The target was a non-heme iron-containing ferritin from Lactobacillus.

Target sequence: MEYPETKEKLNELVINLLHMHMIVRRHHWYMRGSQFLKFHPYLDDLMDELDDQIDGLAERLITIDGSPVATLREVVQLNKIPGEKGSWDFTNTQRLEKIISGYRYLDKLYEEALEASDKEGDYSTNDILTGFHTDLEKRLWMLTAELGQAPDIDA

Starting minibinder, 85 residues: GDEEEYERLLRELLALIARAEARMEAIFEDYDVSFEAQIRAPERARAEFDREFQALFSQYLAVARRLGRDVTEDDVFDAYVEMKQ

Predicted structure:
């Protein structure tokens, strides 16, 4: 089997990216209240970025003769990012903090996948991962910076 | 009268939220559909809910103003949360 660790890490990323998308989608549905007009479209941007990563990584996994997760049941069973039942009662700050937590786990998985692809000499996968990892870390930094300003906008 | 209509419109708003919530949770918990379907179904359900809610809330707001009351959409969702507890 060529690139076994890389294939394993790509599938882990796809599973957790799909679950993160489901988490963000649920927060998007239930979001209300202060700064809705600012944060609601922001979650759409997050979901678009997650879609790009999912599509790109799943396609690469197939390209190198791997088998990405096929069902939502597998995603719900195999992910490592805790989900919650939907609630109208979370503040938007609380929702973003939960999203940041999931993104920190994804950042860890990206680092593991980069290490695996480098070790195994899968230069094309490593390049793809580098691009998406950069995008994720920029978003994570922006999310944390945005929350640092949240108390000032709750007047 | 206006008081009866105020209470009726509030009950209709709460029922609308309950139906939309039930529909959406059923979508979120349907693990037998494709990933793409799971992503797209919430968008359509949200758009339908937003249209229905806005129309009904506009009527509720108009009645509330005739009664000298200042209400927001958030007040309705707060009432829904309280009702469920």
């Amino acid at each position: 089997m060529e690139y076994p660790e890389t294939k394993e890490k790509l599938n882990e990323l796809v599973i957790n990216l799909l679950h993160m998308h489901m988490i963000v989608r649920r927060h998007h549905w239930y979001m209300r209240g202060s700064q809705f007009l600012k944060f609601h479209p922001y979650l759409d941007d997050l979901m678009d970025e997650l879609d790009d990563q999912i599509d790109g990584l799943a396609e690469r996994l197939i390209t190198i003769d791997g088998s990405p997760v096929a069902t939502l049941r597998e995603v719900v069973q195999l992910n490592k990012i805790p989900g919650e039942k939907g609630s109208w009662d979370f503040t938007n700050t609380q929702r973003l903090e939960k999203i940041i937590s999931g993104y920190r786990y994804l950042d860890k998985l990206y680092e593991e996948a980069l290490e695996a692809s480098d070790k195994e000499g899968d230069y094309s996968t490593n390049d793809i991962l580098t691009g998406f990892h950069t995008d994720l870390e920029k978003r994570l930094w922006m999310l944390t910076a945005e929350l640092g300003q949240a108390p000032d906008i709750d007047a | 009268g206006d008081e009866e209509e105020y209470e009726r419109l509030l009950r209709e708003l709460l029922a609308l939220i309950a139906r939309a919530e039930a529909r959406m949770e059923a979508i979120f918990e349907d693990y037998d559909v494709s990933f793409e379907a799971q992503i797209r179904a919430p968008e359509r359900a949200r758009a339908e809910f937003d249209r229905e809610f806005q129309a009904l809330f506009s009527q509720y707001l108009a009645v509330a103003r005739r009664l000298g009351r200042d209400v927001t959409e958030d007040d309705v969702f707060d009432a829904y949360v309280e009702m469920k507890q």

The target's site comprised a helical surface bearing Leu18, Met22, Arg25, Arg26, Trp29, Tyr30, Leu72 and Arg73, and loops carrying Arg32, Lys85 and Trp88. All structures and binding effects described here were computed, not measured.

## Round 1: E21W and E25D

The replacements E21W and E25D, in the binder's first helix, gave a large predicted loss. Glu21 had hydrogen-bonded to target Trp88, and Glu25 had engaged target Arg26 and Tyr30. A bulky indole and a shorter acid may have spoiled this polar network, but the variant could not be placed reliably.

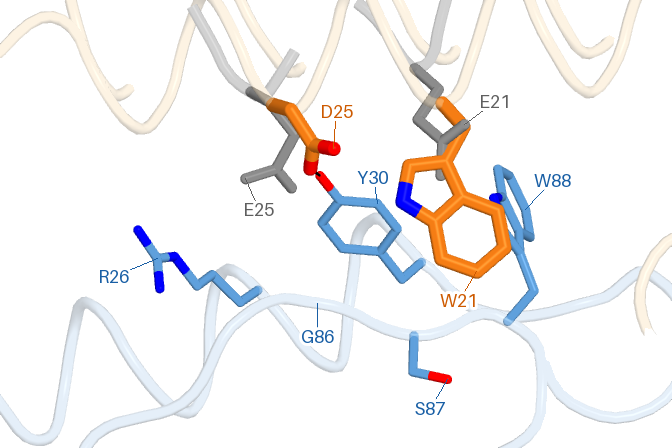
E21W and E25D, old side chains gray and new ones orange, with target Arg26, Tyr30 and Trp88 in blue. Here and below, any dashes link polar atoms that lie close in one sampled model; the text goes by what most predictions agree on, which may be fewer bonds.

## Round 2: E21D

E21D alone was computed to be unfavorable against the starting design. Asp21 kept the hydrogen bond to target Trp88 but left target Tyr30, while binder Glu25 traded target Arg26 and Tyr30 for Lys85. Shortening one acid apparently unsettled its neighbor too.

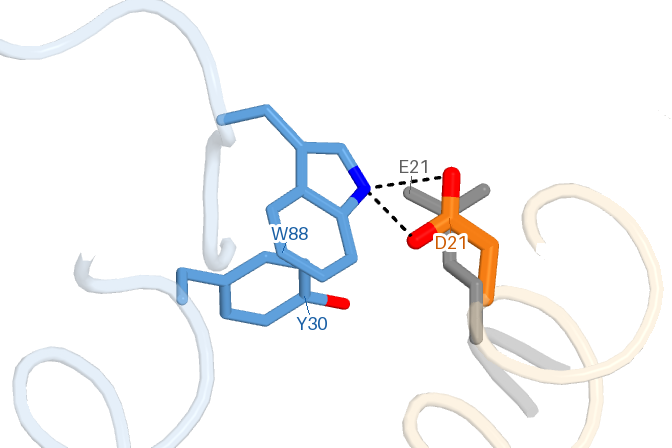
E21D beside target Tyr30 and Trp88.

## Round 3: Y31T and F77Y

Y31T, in the loop after the first helix, and F77Y, in the third, together outperformed the start in silico. The smaller Thr31 still lay against target Leu72, Arg73 and Val76, and Tyr77 kept a ring against target Arg32 and Trp88. These unchanged partners did not explain the gain. The variant became the current lead.

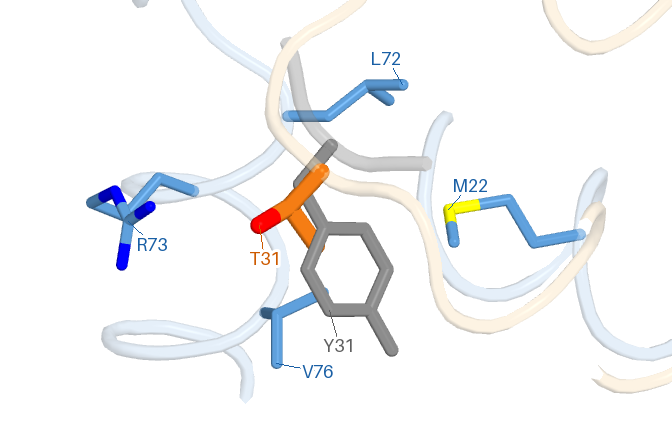
Y31T with target Met22, Leu72, Arg73 and Val76.

## Round 4: E25A and Q38L

E25A with Q38L made binding much less likely, by the model. Ala25 gave up the salt bridge to target Arg26 and the hydrogen bond to target Tyr30. Leu38, in the second helix, reached target Met22 as well as Leu72. The missing carboxylate seemed the likelier cause, though it was not isolated.

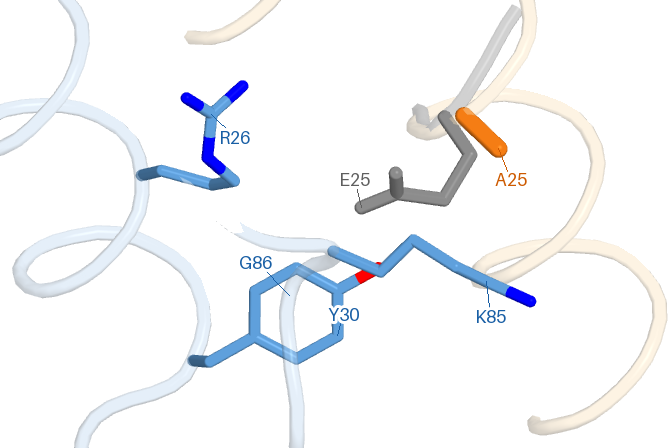
E25A with target Arg26, Tyr30 and Lys85.

## Round 5: F28H and R46V

F28H and R46V, in the first and second helices, were computed to be strongly unfavorable. Phe28 had rested against target Arg25, Arg26 and Trp29, while Arg46 lay along that tryptophan and hydrogen-bonded to its backbone. Smaller side chains may have left this patch uncovered, but no trustworthy complex emerged.

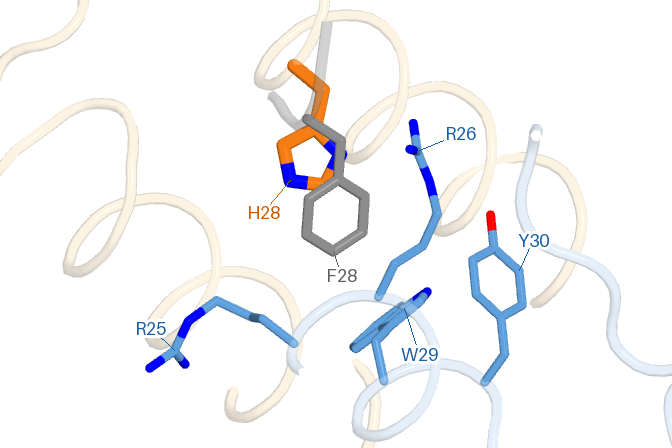
F28H laid onto the earlier design's pose, with target Arg25, Arg26, Trp29 and Tyr30.

## Round 6: S34L

The loop replacement S34L underperformed the current lead by a wide margin in silico. Serine and leucine alike only grazed target Leu72, so the contacts offered no explanation.

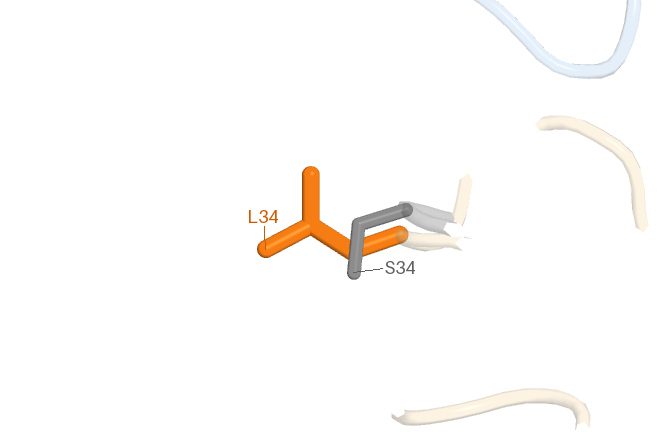
S34L, with no target residue near enough to draw.

## Round 7: S34I

S34I brought a large predicted loss. Isoleucine, too, merely brushed target Leu72. Perhaps the binder's loop needed a small, polar residue to hold its shape.

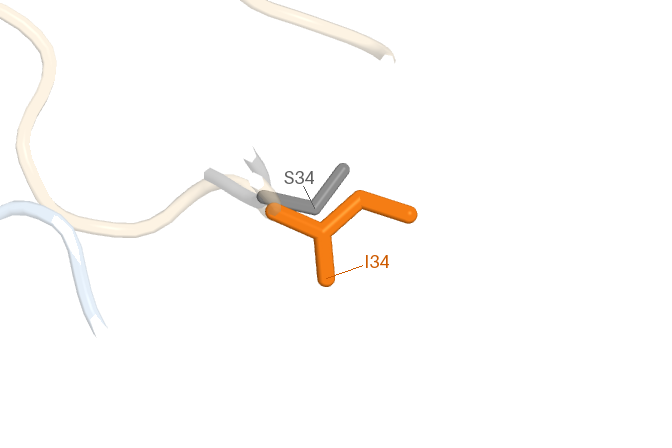
S34I, with no target residue in drawing range.

## Round 8: I17E and D74S

With I17E and D74S, in the first and third helices, the design was far less likely to bind, by the model. Glu17 lost isoleucine's hydrophobic contact with target Trp88. Neutral Ser74 could not keep the salt bridge to target Arg32, and binder Asp78 lost its own bridge there. Either replacement could have been responsible.

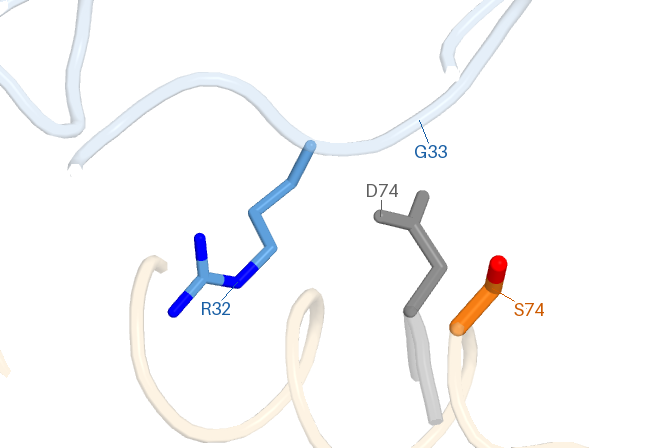
D74S near target Arg32 and Gly33.

## Round 9: R46I

R46I was computed to be highly unfavorable. No dependable binding geometry was found. Like the valine tried earlier, isoleucine lacks arginine's reach and side-chain donors, suggesting that the hold on target Trp29 and its backbone mattered.

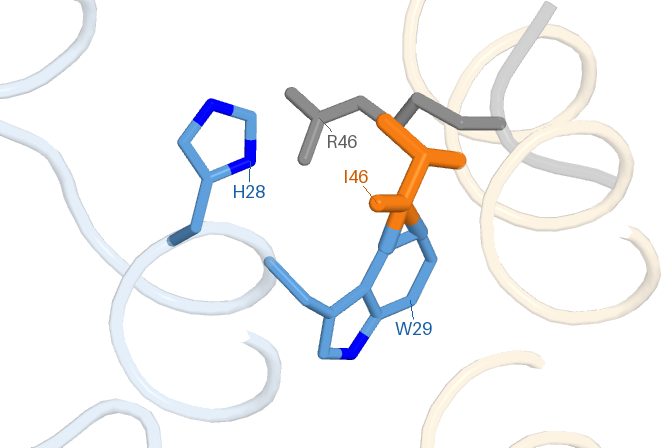
R46I with target His28 and Trp29.

## Round 10: I17G

I17G underperformed in silico. Where isoleucine had leaned on target Trp88, glycine scarcely reached it. Lost hydrophobic contact was a plausible cause, as was glycine's tendency to loosen a helix.

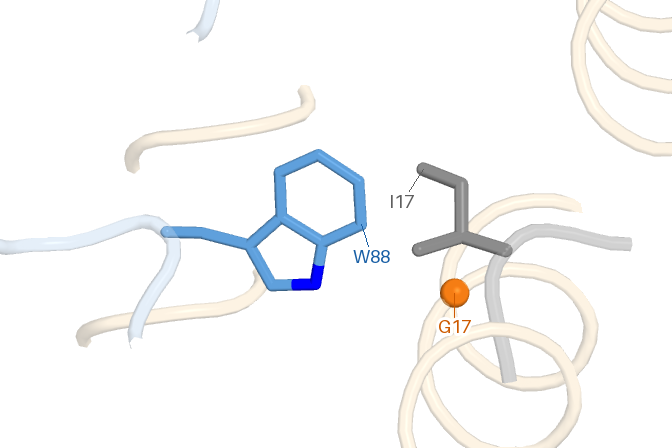
I17G beside target Trp88.

## Round 11: E25A and F35E

Combining E25A with F35E, in the second helix, produced a large predicted loss. Neither new residue held a target contact, and a carboxylate was presumably ill suited to target Leu18 and Leu72, where Phe35 had sat. The binder shifted, making some new contacts but breaking the salt bridge from its Asp32 to target Arg73.

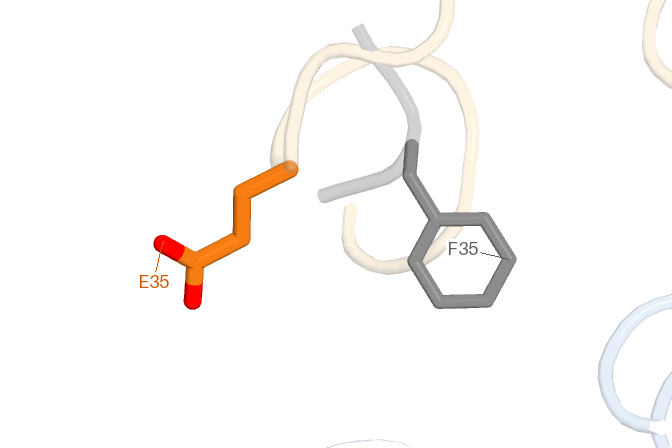
F35E, with the old binder laid onto the new pose and no target residue close enough to draw.

## Round 12: F35I and F49A

The second-helix replacements F35I and F49A were computed to be unfavorable. Ile35 still met target Leu18 and Leu72, but Ala49 fell short of target Trp29. A new salt bridge from binder Glu29 to target Arg26 apparently did not make up for the lost aromatic surface.

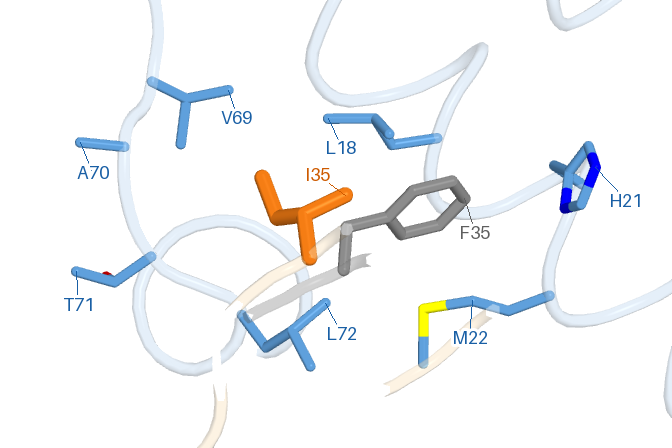
F35I among target Leu18, His21, Met22 and Leu72.

## Round 13: F28Y and Q38F

F28Y with Q38F yielded a predicted gain. Tyr28 gave up packing against target Arg25 and Trp29 but hydrogen-bonded to the backbone of target Met22 and Arg26, presumably through its hydroxyl. Phe38 kept target Leu72 and added Met22, a good nonpolar partner for a ring. Binder Thr31 also gained a backbone hydrogen bond with target Arg73. The credit could not be divided, and both replacements joined the current lead.

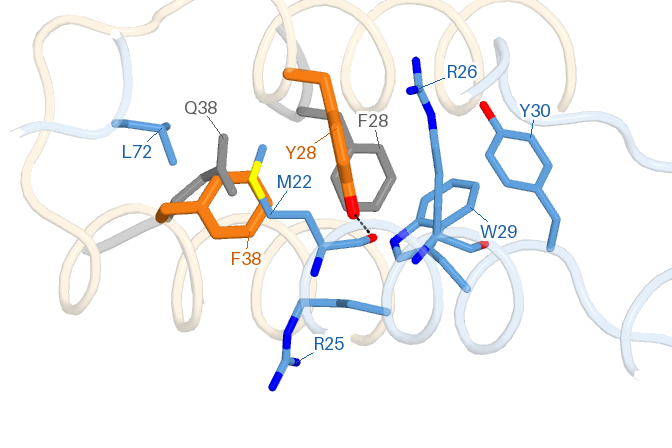
F28Y and Q38F with target Met22, Arg25, Arg26, Trp29 and Leu72.

## Round 14: F35L

F35L left the design much less likely to bind, by the model. Though hydrophobic, Leu35 lost contact with target Leu18 and Leu72, and binder Tyr28 and Thr31 lost their hydrogen bonds to target Arg26 and Arg73, respectively. The ring probably helped seat this end of the binder.

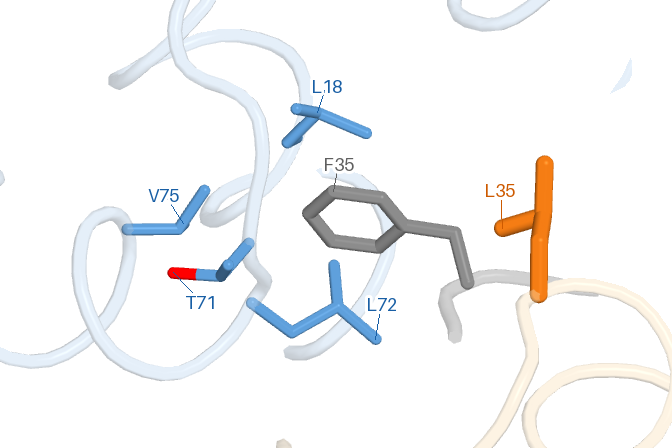
F35L with target Leu18, Thr71, Leu72 and Val75.

## Round 15: P42S

P42S, in the second helix, was computed to be favorable and entered the current lead. Ser42 dropped proline's contact with target Arg25 but kept the backbone hydrogen bond to target Trp29. Some packing was lost elsewhere, while binder Glu21 and Glu25 gained hydrogen bonds to target Trp88 and the Gly86 backbone, respectively. Removing a proline may have let the helix settle.

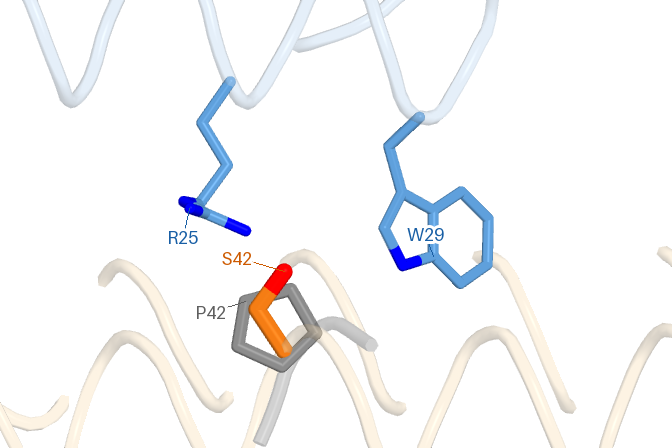
P42S beside target Arg25 and Trp29.

## Round 16: A18G and V81I

A18G and V81I, in the first and third helices, were predicted to be neutral and were not kept. Binder position 18 stayed clear of the target. The larger Ile81 reached target Trp88 as well as Asp89, with no net benefit for the pair.

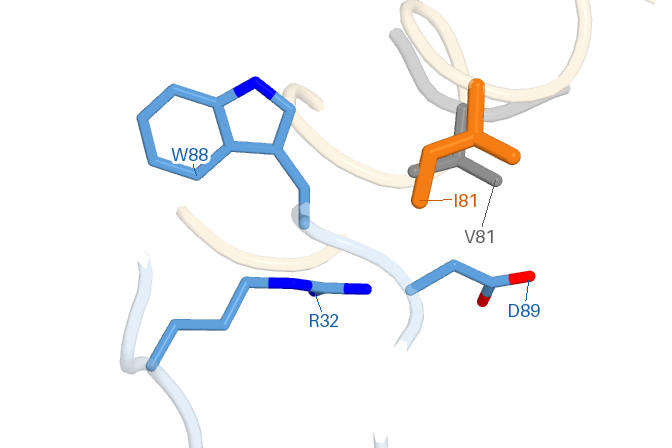
V81I with target Arg32, Trp88 and Asp89.

## Round 17: I39V

I39V, in the second helix, roughly matched the current lead in silico and was set aside. The shorter valine still touched target Arg25. Binder Met24 lost target Tyr30, and binder Ser42 its hydrogen bond, at no evident cost.

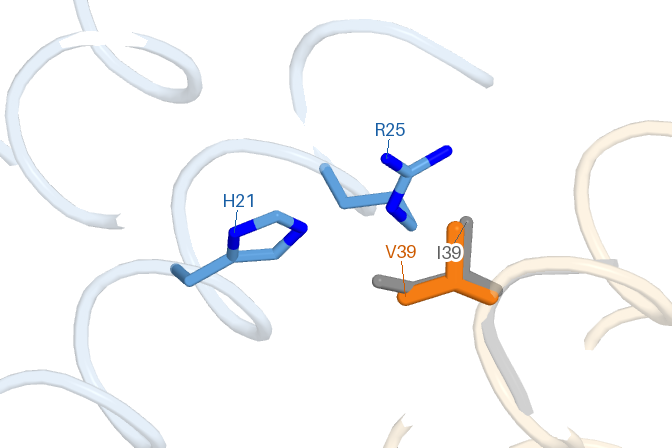
I39V near target His21 and Arg25.

## Round 18: Q59R

Q59R, farther along the second helix, made no appreciable predicted difference and was not adopted. Neither side chain engaged the target. At target Trp29, a contact from binder Ala45 appeared and the bond from binder Ser42 lapsed.

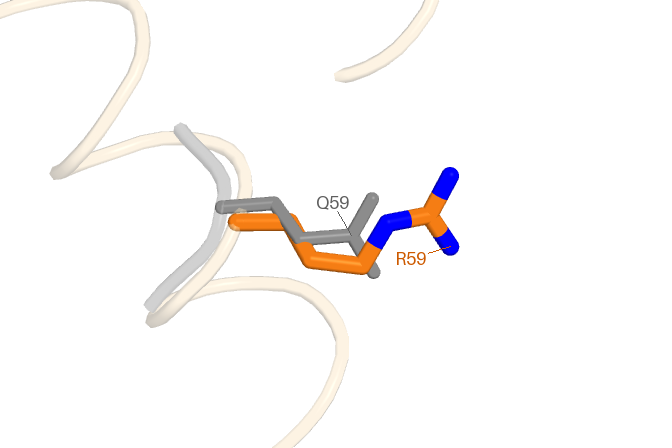
Q59R, with no target residue close enough to show.

## What the target wants

The best design came from round 15 and carried F28Y, Y31T, Q38F, P42S and F77Y. It far outperformed the start in silico, with a confidently modelled interface.

Final sequence: GDEEEYERLLRELLALIARAEARMEAIYEDTDVSFEAFIRASERARAEFDREFQALFSQYLAVARRLGRDVTEDDVYDAYVEMKQ

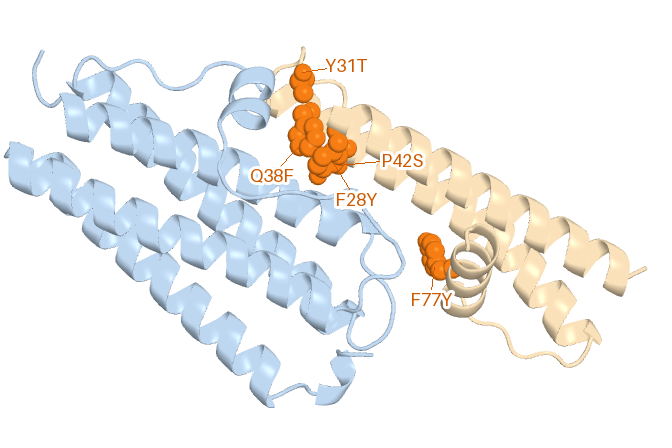
The final complex, target pale blue and binder pale orange, with side chains that differ from the start as orange spheres.

The predictions favored phenylalanine at binder position 35 against target Leu18 and Leu72, and the binder pair Tyr28 and Phe38 around target Met22. They also favored long, charged binder side chains: Arg46 on target Trp29, and Glu21 and Glu25 among target Arg26, Tyr30 and Trp88. Over the target's loops, the preferred binder kept hydrophobic Ile17 on target Trp88, and Asp74 and Asp78 by target Arg32, though Asp78 was never varied and Glu25 and Asp74 changed only alongside other replacements.

Serine was preferred to proline at binder position 42 and to bulky aliphatic residues at 34. The predictions argued against shortening the interface acids, stripping the side chain from position 17, or trading the binder's Phe35 or Arg46 for an aliphatic residue.